The starting design is a 79-residue minibinder that lays two helices against a bacterial glutamine amidotransferase domain-containing protein.

Target sequence: MVNKKPSLLLIEAHHEPSPADLKFYLDWLSPQFEISNVYIKNLATTNVNQDCIVVTGSKWQFDKNPVPETLTDLYLETNKPVLAICWGHQALASAYGARITKKSFIERSETIRVEESDKILDELGLFFTVWESHYEHVVPDGKLKRNFHIRAYSDSCKVEVIKHKNKPLWGVQFHPERSKIVGRQMAANLARIALRPPTL

Starting binder sequence: MSFKEEMKEVLEAMLPALRKISNFLNKDMIEIEEKKKKNPGDPEKMKEIEKEEEENEKMQELLMAMQKEYNELKKLVEQ

Computed backbone of the complex, before any changes:
């Protein structure tokens, strides 16, 4: 059987597209996926039939812009693999009761340190370089740890990669779409997960 | 001490070196990013900086490959 590209729903976490930002996600994901994209404001009227989901980052600030209820409901109800990025990762953690806090702005390359292996991190090693751009951090307290494993961290951020304990939901604080070889490997990892979703 | 026990000790001792290589490559990339900010519109400087960036990215790929082989060896030793 020829390897078929899995389908992916790309949820753009802005009201309107940024063509330059969208291009980064499309370039990153199109080698592995058949992509359909939707603006988050239209999510309520969108059927989610794709094999997996990616939620983008956003310039929204957590204390000024509530997470749209449709996204929270998706995170709580979906059985599809999800990779949530930056703001999307914070929204995922928050949907399950985690706290988000502000710290100093980070915009630079960073070394990720893997605490525990995970399918989304396959082939990356224990130490790898990613692109960071964020103010907010998920708080690594009991509210987070009730539902998520913390799979990786960095010197600047204690919660770089989360995995829901019982659902195929991953969040990353960094930007895989801007992280070159690391990003390409993570897209391949997600494609493998989407083609062979874990059984309970 | 058995062969596998000795190998486990060597593999554990390699972790700080792997981390240090990753940190050096990250520091180098940060310096490359700073050079780009300081030299806008200079084609000769940008060509040099882009070559440095390509070399860093190649070393990042090699470090990932090294860690893949490290993990495979570790699995065999821990069986």
């Amino acid at each position: 059987m020829v390897n078929k590209k899995p389908s992916l729903l790309l949820i753009e976490a802005h009201h309107e597209p940024s063509p330059a930002d969208l291009k980064f996600y499309l370039d990153w994901l199109s080698p592995q996926f058949e992509i359909s994209n939707v603006y988050i404001k239209n999510l309520a009227t969108t059927n989610v039939n794709q094999d997996c989901i990616v939620v983008t980052g956003s310039k929204w600030q957590f204390d000024k812009n509530p997470v749209p209820e449709t996204l929270t409901d998706l995170y709580l109800e979906t059985n599809k693999p999800v990779l949530a990025i930056c703001w999307g990762h914070q929204a995922l953690a928050s949907a399950y009761g985690a706290r988000i806090t502000k710290k100093s702005f980070i915009e630079r390359s960073e070394t990720i340190r893997v605490e525990e292996s995970d399918k989304i991190l396959d082939e990356l090693g224990l130490f790898f370089t990613v692109w960071e751009s964020h103010y907010e951090h998920v708080v690594p307290d009991g509210k987070l740890k009730r539902n998520f494993h913390i799979r990786a961290y960095s010197d600047s951020c204690k919660v770089e990669v989360i995995k829901h304990k019982n659902k195929p939901l991953w969040g990353v604080q960094f930007h895989p779409e801007r992280s070159k070889i690391v990003g390409r490997q993570m897209a391949a990892n997600l494609a493998r997960i989407a083609l062979r979703p874990p059984t309970l | 001490m058995s062969f596998k026990e000795e190998m486990k000790e060597v593999l554990e001792a390699m972790l700080p070196a792997l981390r240090k290589i990753s940190n050096f490559l990250n520091k180098d990339m940060i310096e490359i990013e700073e050079k780009k900010k300081k030299n806008p519109g200079d084609p000769e400087k940008m060509k040099e900086i882009e070559k440095e960036e390509e070399e860093n990215e190649k070393m990042q790929e090699l470090l990932m490959a090294m860690q893949k082989e490290y993990n495979e060896l570790k699995k065999l030793v821990e069986q």

Residues numbered above 100 belong to the target, and all others named here belong to the binder. The first helix lies along the target's strands, with Leu18 and Arg19 against Phe127 and Asn26 against Ser109 and Glu110. The second helix rests Met64 on Leu124 and Ile181, hydrogen bonds to the target backbone through Gln67, and forms salt bridges with Glu123, Lys180 and Arg184. All structures and binding effects described here are computed, not measured. Each mutant is compared with the baseline, the best design up to that point.

Mutating serine 22 to isoleucine is predicted to be damaging. Ser22 only grazes Thr111 and the stretch from Phe127 to Thr129, whereas isoleucine presses against Thr111, Phe127 and Phe128. The added contact does not help, perhaps because a bulky branched residue crowds the helix against the strands. Serine stays.

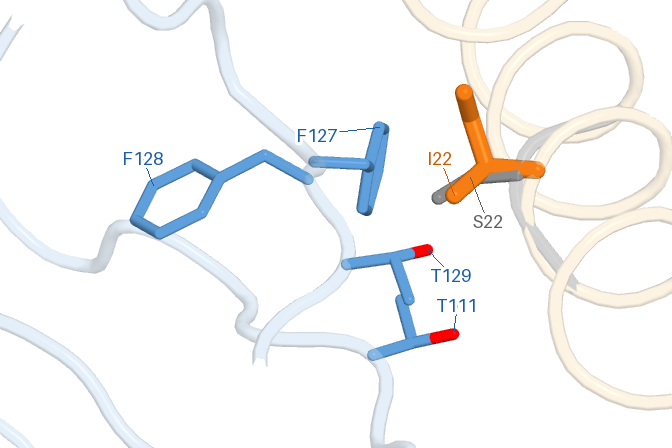
Serine 22 (gray) to isoleucine (orange), with target residues Thr111, Phe127, Phe128 and Thr129 in blue. The close-ups each come from a single predicted structure, whose polar contacts are dashed; the description keeps to bonds found in a majority of the models.

A mutant combining leucine 18 to phenylalanine and glutamate 57 to asparagine is predicted to be neutral. Phe18 lies against Phe127 as leucine does. Uncharged Asn57 gives up the salt bridge to Lys180 and scarcely reaches that residue. Either both changes matter little or they offset each other, and neither is kept.

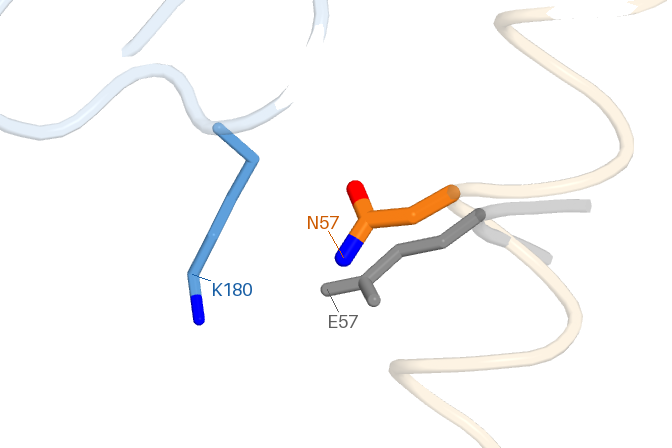
Glutamate 57 to asparagine, beside target Lys180.

With arginine 19 changed to valine, predicted affinity is lower. Valine keeps the contact with Phe127 and removes a positive charge near Arg113, while Gln67 gains packing against Phe127. These contacts do not explain the loss, though valine's low helix propensity may contribute. The starting design remains the baseline.

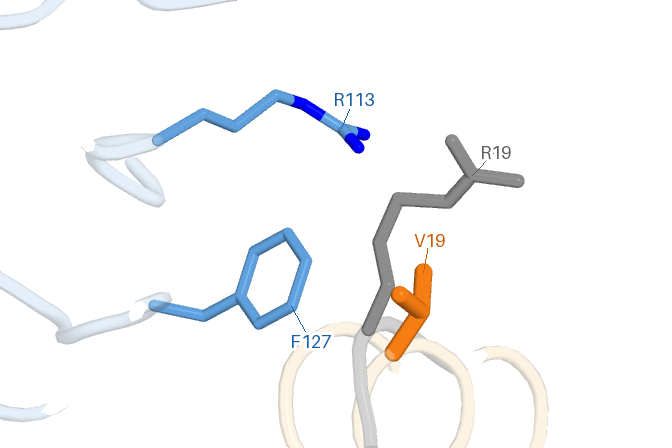
Arginine 19 to valine, with target Arg113 and Phe127.

Leucine 25 to isoleucine is computed to be favorable. Leucine makes no consistent target contact, and isoleucine only brushes Thr129. Elsewhere, Asn26 gains a hydrogen bond to Ser109 and contact with Thr129, and Glu53 settles against Lys180, while the Glu33–Ser109 hydrogen bond and Glu57–Lys180 salt bridge disappear. The benefit may therefore come indirectly, from a change in how the helices sit. This mutant becomes the baseline.

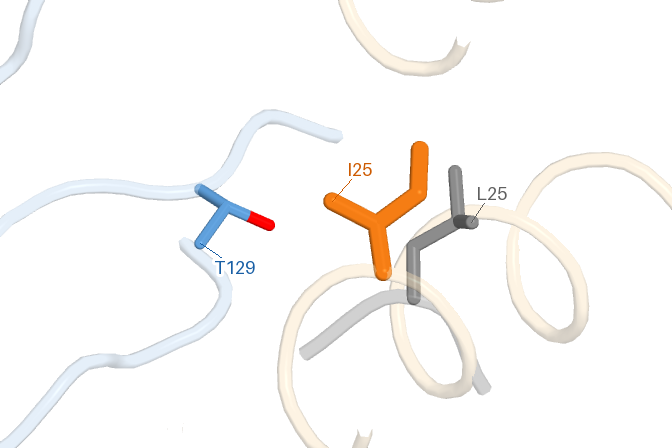
Leucine 25 to isoleucine, near target Thr129.

Changing glutamate 57 to valine is predicted to be tolerated, with no clear gain. In the new baseline, Glu57 pairs with Arg184 and hydrogen bonds to the Ile181 backbone. Valine loses both interactions but still lies against Lys180 and Ile181, and the hydrogen bond to Ser109 passes from Asn26 back to Glu33. Nonpolar contact may compensate for the lost bonds. Glutamate is retained.

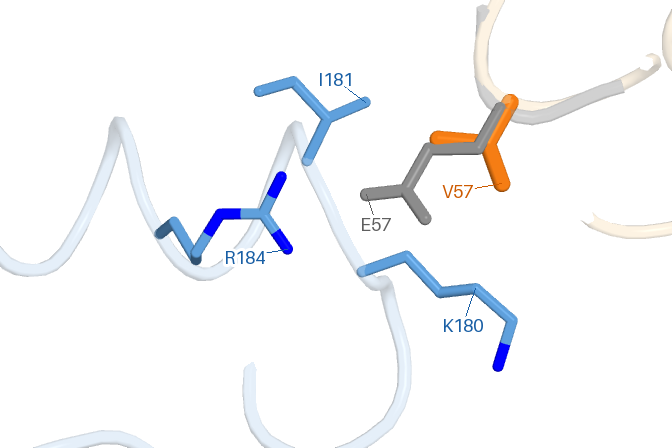
Glutamate 57 to valine, with target Lys180, Ile181 and Arg184.

Together, glutamate 33 to aspartate, glutamate 53 to lysine, glutamine 60 to valine and glutamine 67 to leucine are predicted to be severely deleterious. The mutant cannot be placed reliably on the target, so its contacts are unknown. In the baseline, Glu33 touches Trp131, Glu53 pairs with Lys180, Gln60 meets Phe128, Ile181 and Val182, and Gln67 bonds to the backbone of Leu126 and Phe127. Charge reversal near Lys180 and loss of the Gln67 amide are plausible causes, but neither is isolated. The set is discarded.

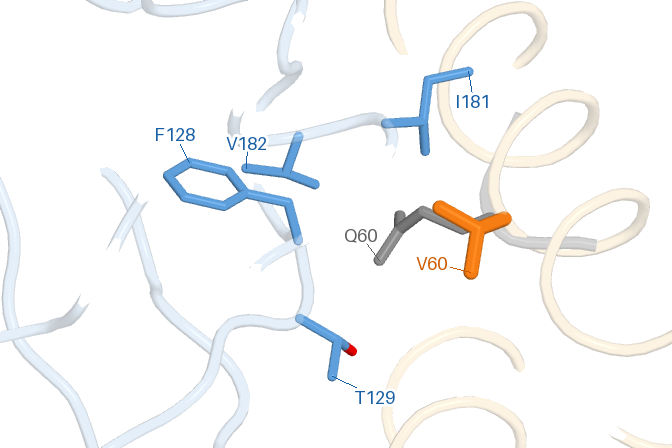
Glutamine 60 to valine, overlaid on the earlier design's pose, with target Phe128, Thr129, Ile181 and Val182.

Glutamine 60 to methionine leaves predicted affinity about the same. Methionine keeps the contacts with Phe128, Ile181 and Val182 and also lies against Thr129. Ile25 closes on Thr129 too, and Arg19 gains a salt bridge to Asp155. The site appears to accept a long, flexible side chain whether polar or not. The baseline is unchanged.

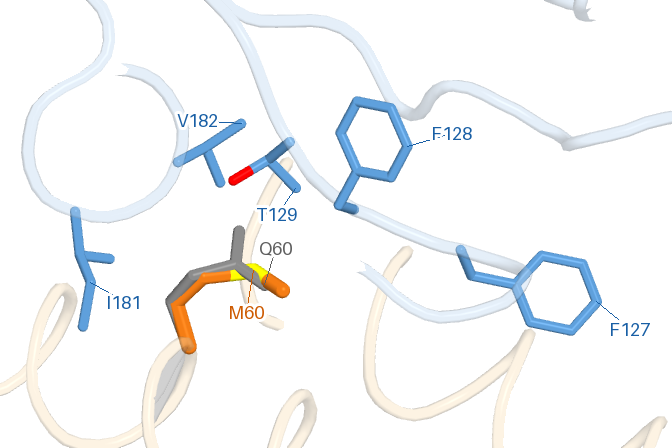
Glutamine 60 to methionine, among target Phe127, Phe128, Thr129, Ile181 and Val182.

Pairing leucine 18 to isoleucine with methionine 64 to serine gives much lower predicted affinity. Ile18 still meets Phe127, but Ser64 trades methionine's packing against Leu124, Ile181 and Gln185 for a hydrogen bond to the Glu123 backbone. Asn23 and Asn26 lose hydrogen bonds to Thr111 and Ser109, and new salt bridges from Glu57 and Glu61 do not make up the difference. Loss of nonpolar packing at position 64 is the likelier cause, although the pair is not separated. Neither mutation is kept.

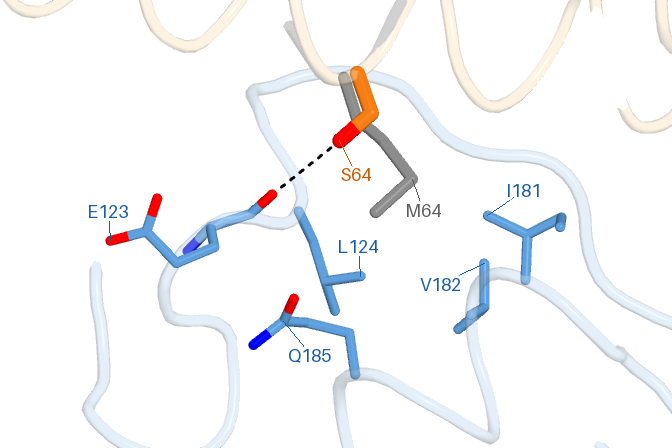
Methionine 64 to serine, with target Glu123, Leu124, Ile181, Val182 and Gln185.

The combination of leucine 18 to lysine, arginine 19 to lysine, glutamate 33 to serine and glutamate 61 to aspartate is computed to be highly unfavorable. No dependable binding arrangement emerges. In the baseline, Leu18 and Arg19 cover Phe127, Glu33 contacts Trp131 and Glu61 contacts Ile181. A charge in place of leucine and shorter side chains at positions 33 and 61 could erode this packing, but the cause is unresolved. The baseline stands.

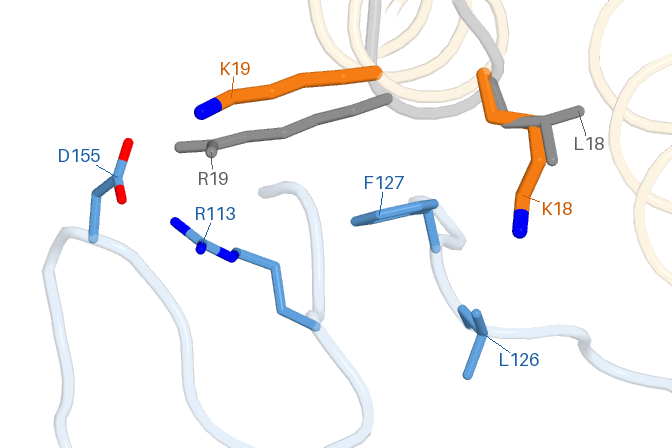
Leucine 18 and arginine 19 to lysine, overlaid on the earlier design's pose, with target Arg113, Leu126, Phe127 and Asp155.

Leucine 15 to valine together with methionine 29 to glutamine is predicted to be beneficial. Val15 rests against Leu126 and Phe127, which leucine only skims. Gln29 preserves the contact with Ser109 and adds a hydrogen bond to Lys180, a role better suited to an amide than to methionine. In addition, Arg19 pairs with Asp155, Gln67 bonds to the Leu124 backbone and Tyr70 reaches Leu126. Either mutation could account for the gain, and both enter the baseline.

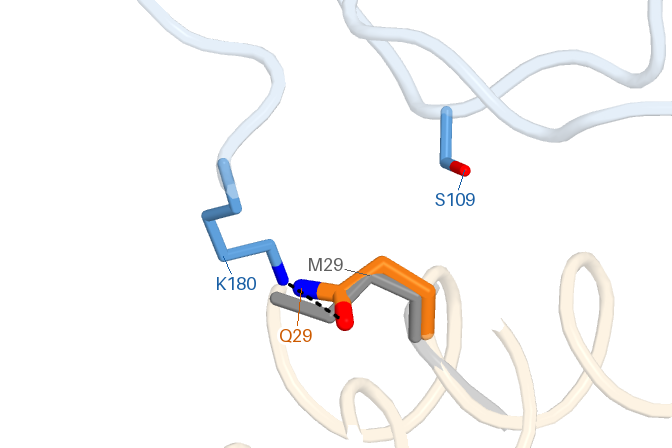
Methionine 29 to glutamine, with target Ser109 and Lys180.

For a mutant carrying arginine 19 to glutamine, asparagine 23 to glutamate, glutamate 57 to aspartate and asparagine 71 to leucine, predicted affinity is higher. Gln19 stays on Phe127, giving up the Asp155 salt bridge but removing a like charge near Arg113. Glu23 pairs with that arginine, replacing asparagine's hydrogen bond to Thr111. Asp57 reproduces glutamate's contacts. Leu71 lies against Leu126, which Val15 and Tyr70 release, whereas asparagine only grazes Gly125. Better charge matching around Arg113 and the new leucine contact may both contribute. All four mutations are carried forward.

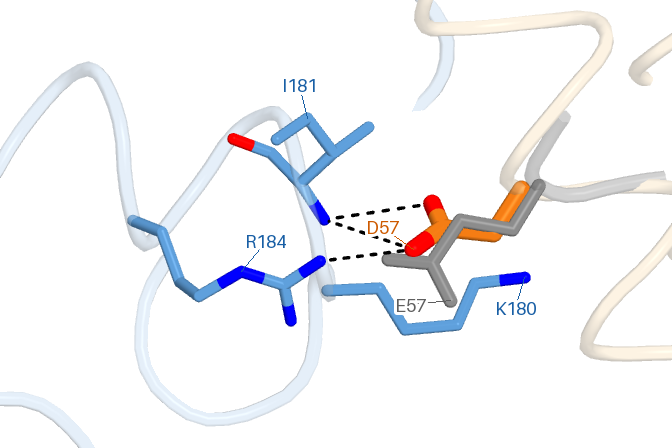
Glutamate 57 to aspartate, with target Lys180, Ile181 and Arg184.

Shortening glutamate 53 to aspartate is predicted to be neutral. The salt bridge to Lys180 persists, and a backbone hydrogen bond replaces packing against that lysine. This suggests that either acid can reach its partner. Glu53 remains.

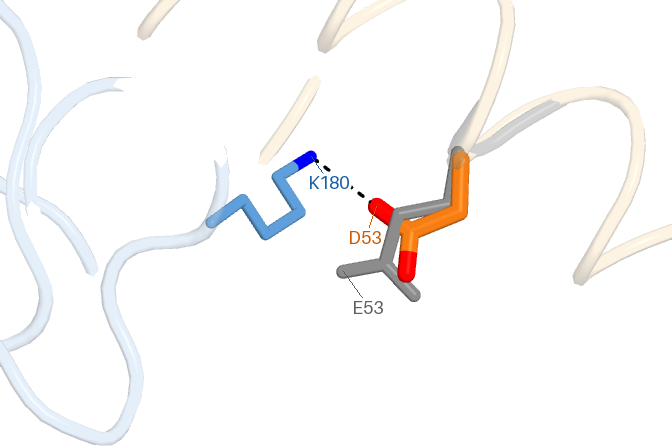
Glutamate 53 to aspartate, beside target Lys180.

Glutamate 33 to methionine is predicted to be tolerated, without advantage. Both side chains lie against Trp131, and Asn26 adds a backbone hydrogen bond to Ser109. Contact with the indole ring seems not to require a charge. The mutation is not adopted.

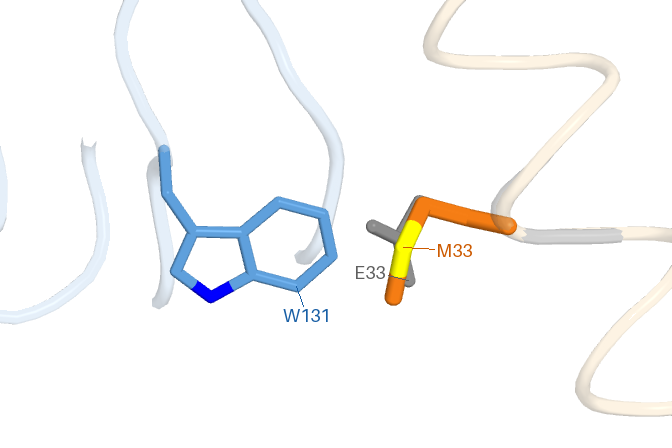
Glutamate 33 to methionine, beside target Trp131.

Combining isoleucine 25 to valine, aspartate 57 to asparagine, glutamine 67 to asparagine and lysine 68 to glutamate is predicted to be strongly damaging. Val25 loses the faint contact with Thr129. Asn57 hydrogen bonds to Lys180 but no longer engages Ile181 or Arg184, and the shorter Asn67 keeps the backbone bond to Phe127 but not to Leu126. Glu68 bonds to the Gly125 backbone, yet replaces the salt bridge to Glu123 with a like-charge approach. That repulsion is a plausible contributor, though its share is unknown. The baseline is retained.

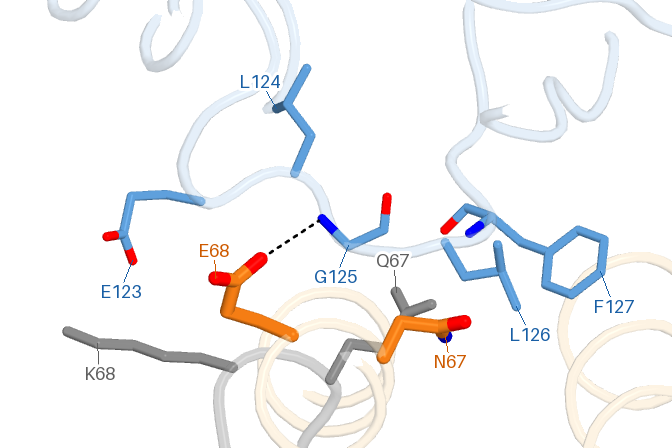
Glutamine 67 to asparagine and lysine 68 to glutamate, with target residues Glu123 through Phe127.

Glutamate 61 to lysine with methionine 64 to valine is computed to be very unfavorable. Lys61 still touches Ile181 but brings a positive charge close to Arg184. Val64 only brushes Glu123 and Leu124, where methionine spans Leu124, Ile181 and Gln185. Asp57 also lets go of Ile181, and Gln60 of Phe128. Repulsion and lost packing may both be responsible, and neither mutation is kept.

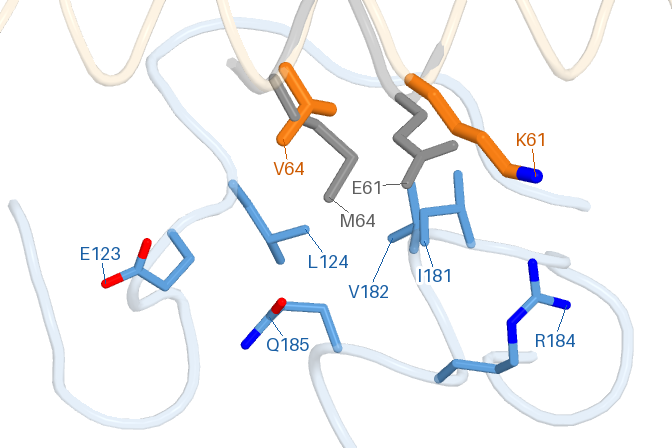
Glutamate 61 to lysine and methionine 64 to valine, with target Glu123, Leu124, Ile181, Arg184 and Gln185.

The best design overall carries Val15, Gln19, Glu23, Ile25, Gln29, Asp57 and Leu71. Its predicted affinity is much higher than that of the starting design, and its interface is modelled with confidence.

Final binder sequence: MSFKEEMKEVLEAMVPALQKISEFINKDQIEIEEKKKKNPGDPEKMKEIEKEEEENDKMQELLMAMQKEYLELKKLVEQ

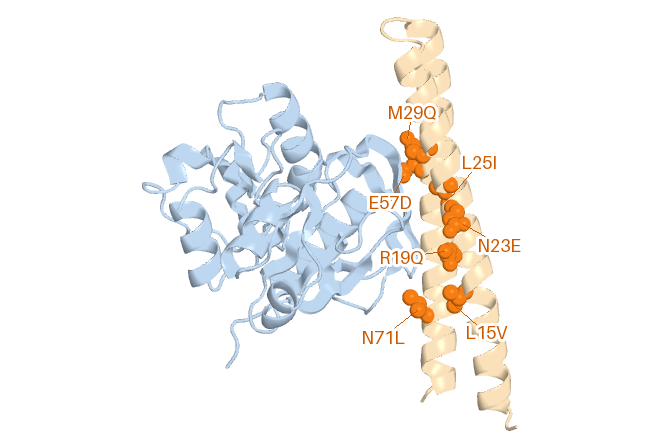
The final complex, with the target in pale blue, the binder in pale orange and side chains that differ from the start as orange spheres.

Against this target, the predictions favor a binder that covers Phe127 with positions 15, 18, 19 and 22, and reaches Leu124 and Ile181 with a long nonpolar side chain such as Met64. Isoleucine is preferred to leucine at position 25, and leucine fits at position 71 beside Leu126. Amides at positions 26, 29 and 67 supply hydrogen bonds to Ser109, Lys180 and the target backbone. The favored charge pattern places acids at positions 23 and 53, opposite Arg113 and Lys180, lysine at position 68 opposite Glu123, and neutral glutamine at position 19. Positions 33 and 60 also accept methionine, and position 57 accepts valine, without predicted gain.

The predictions disfavor valine at position 19 and isoleucine at position 22. On the less direct evidence of combined mutations, they also argue against shortening Met64 and against reversing the charges at positions 53, 61 and 68.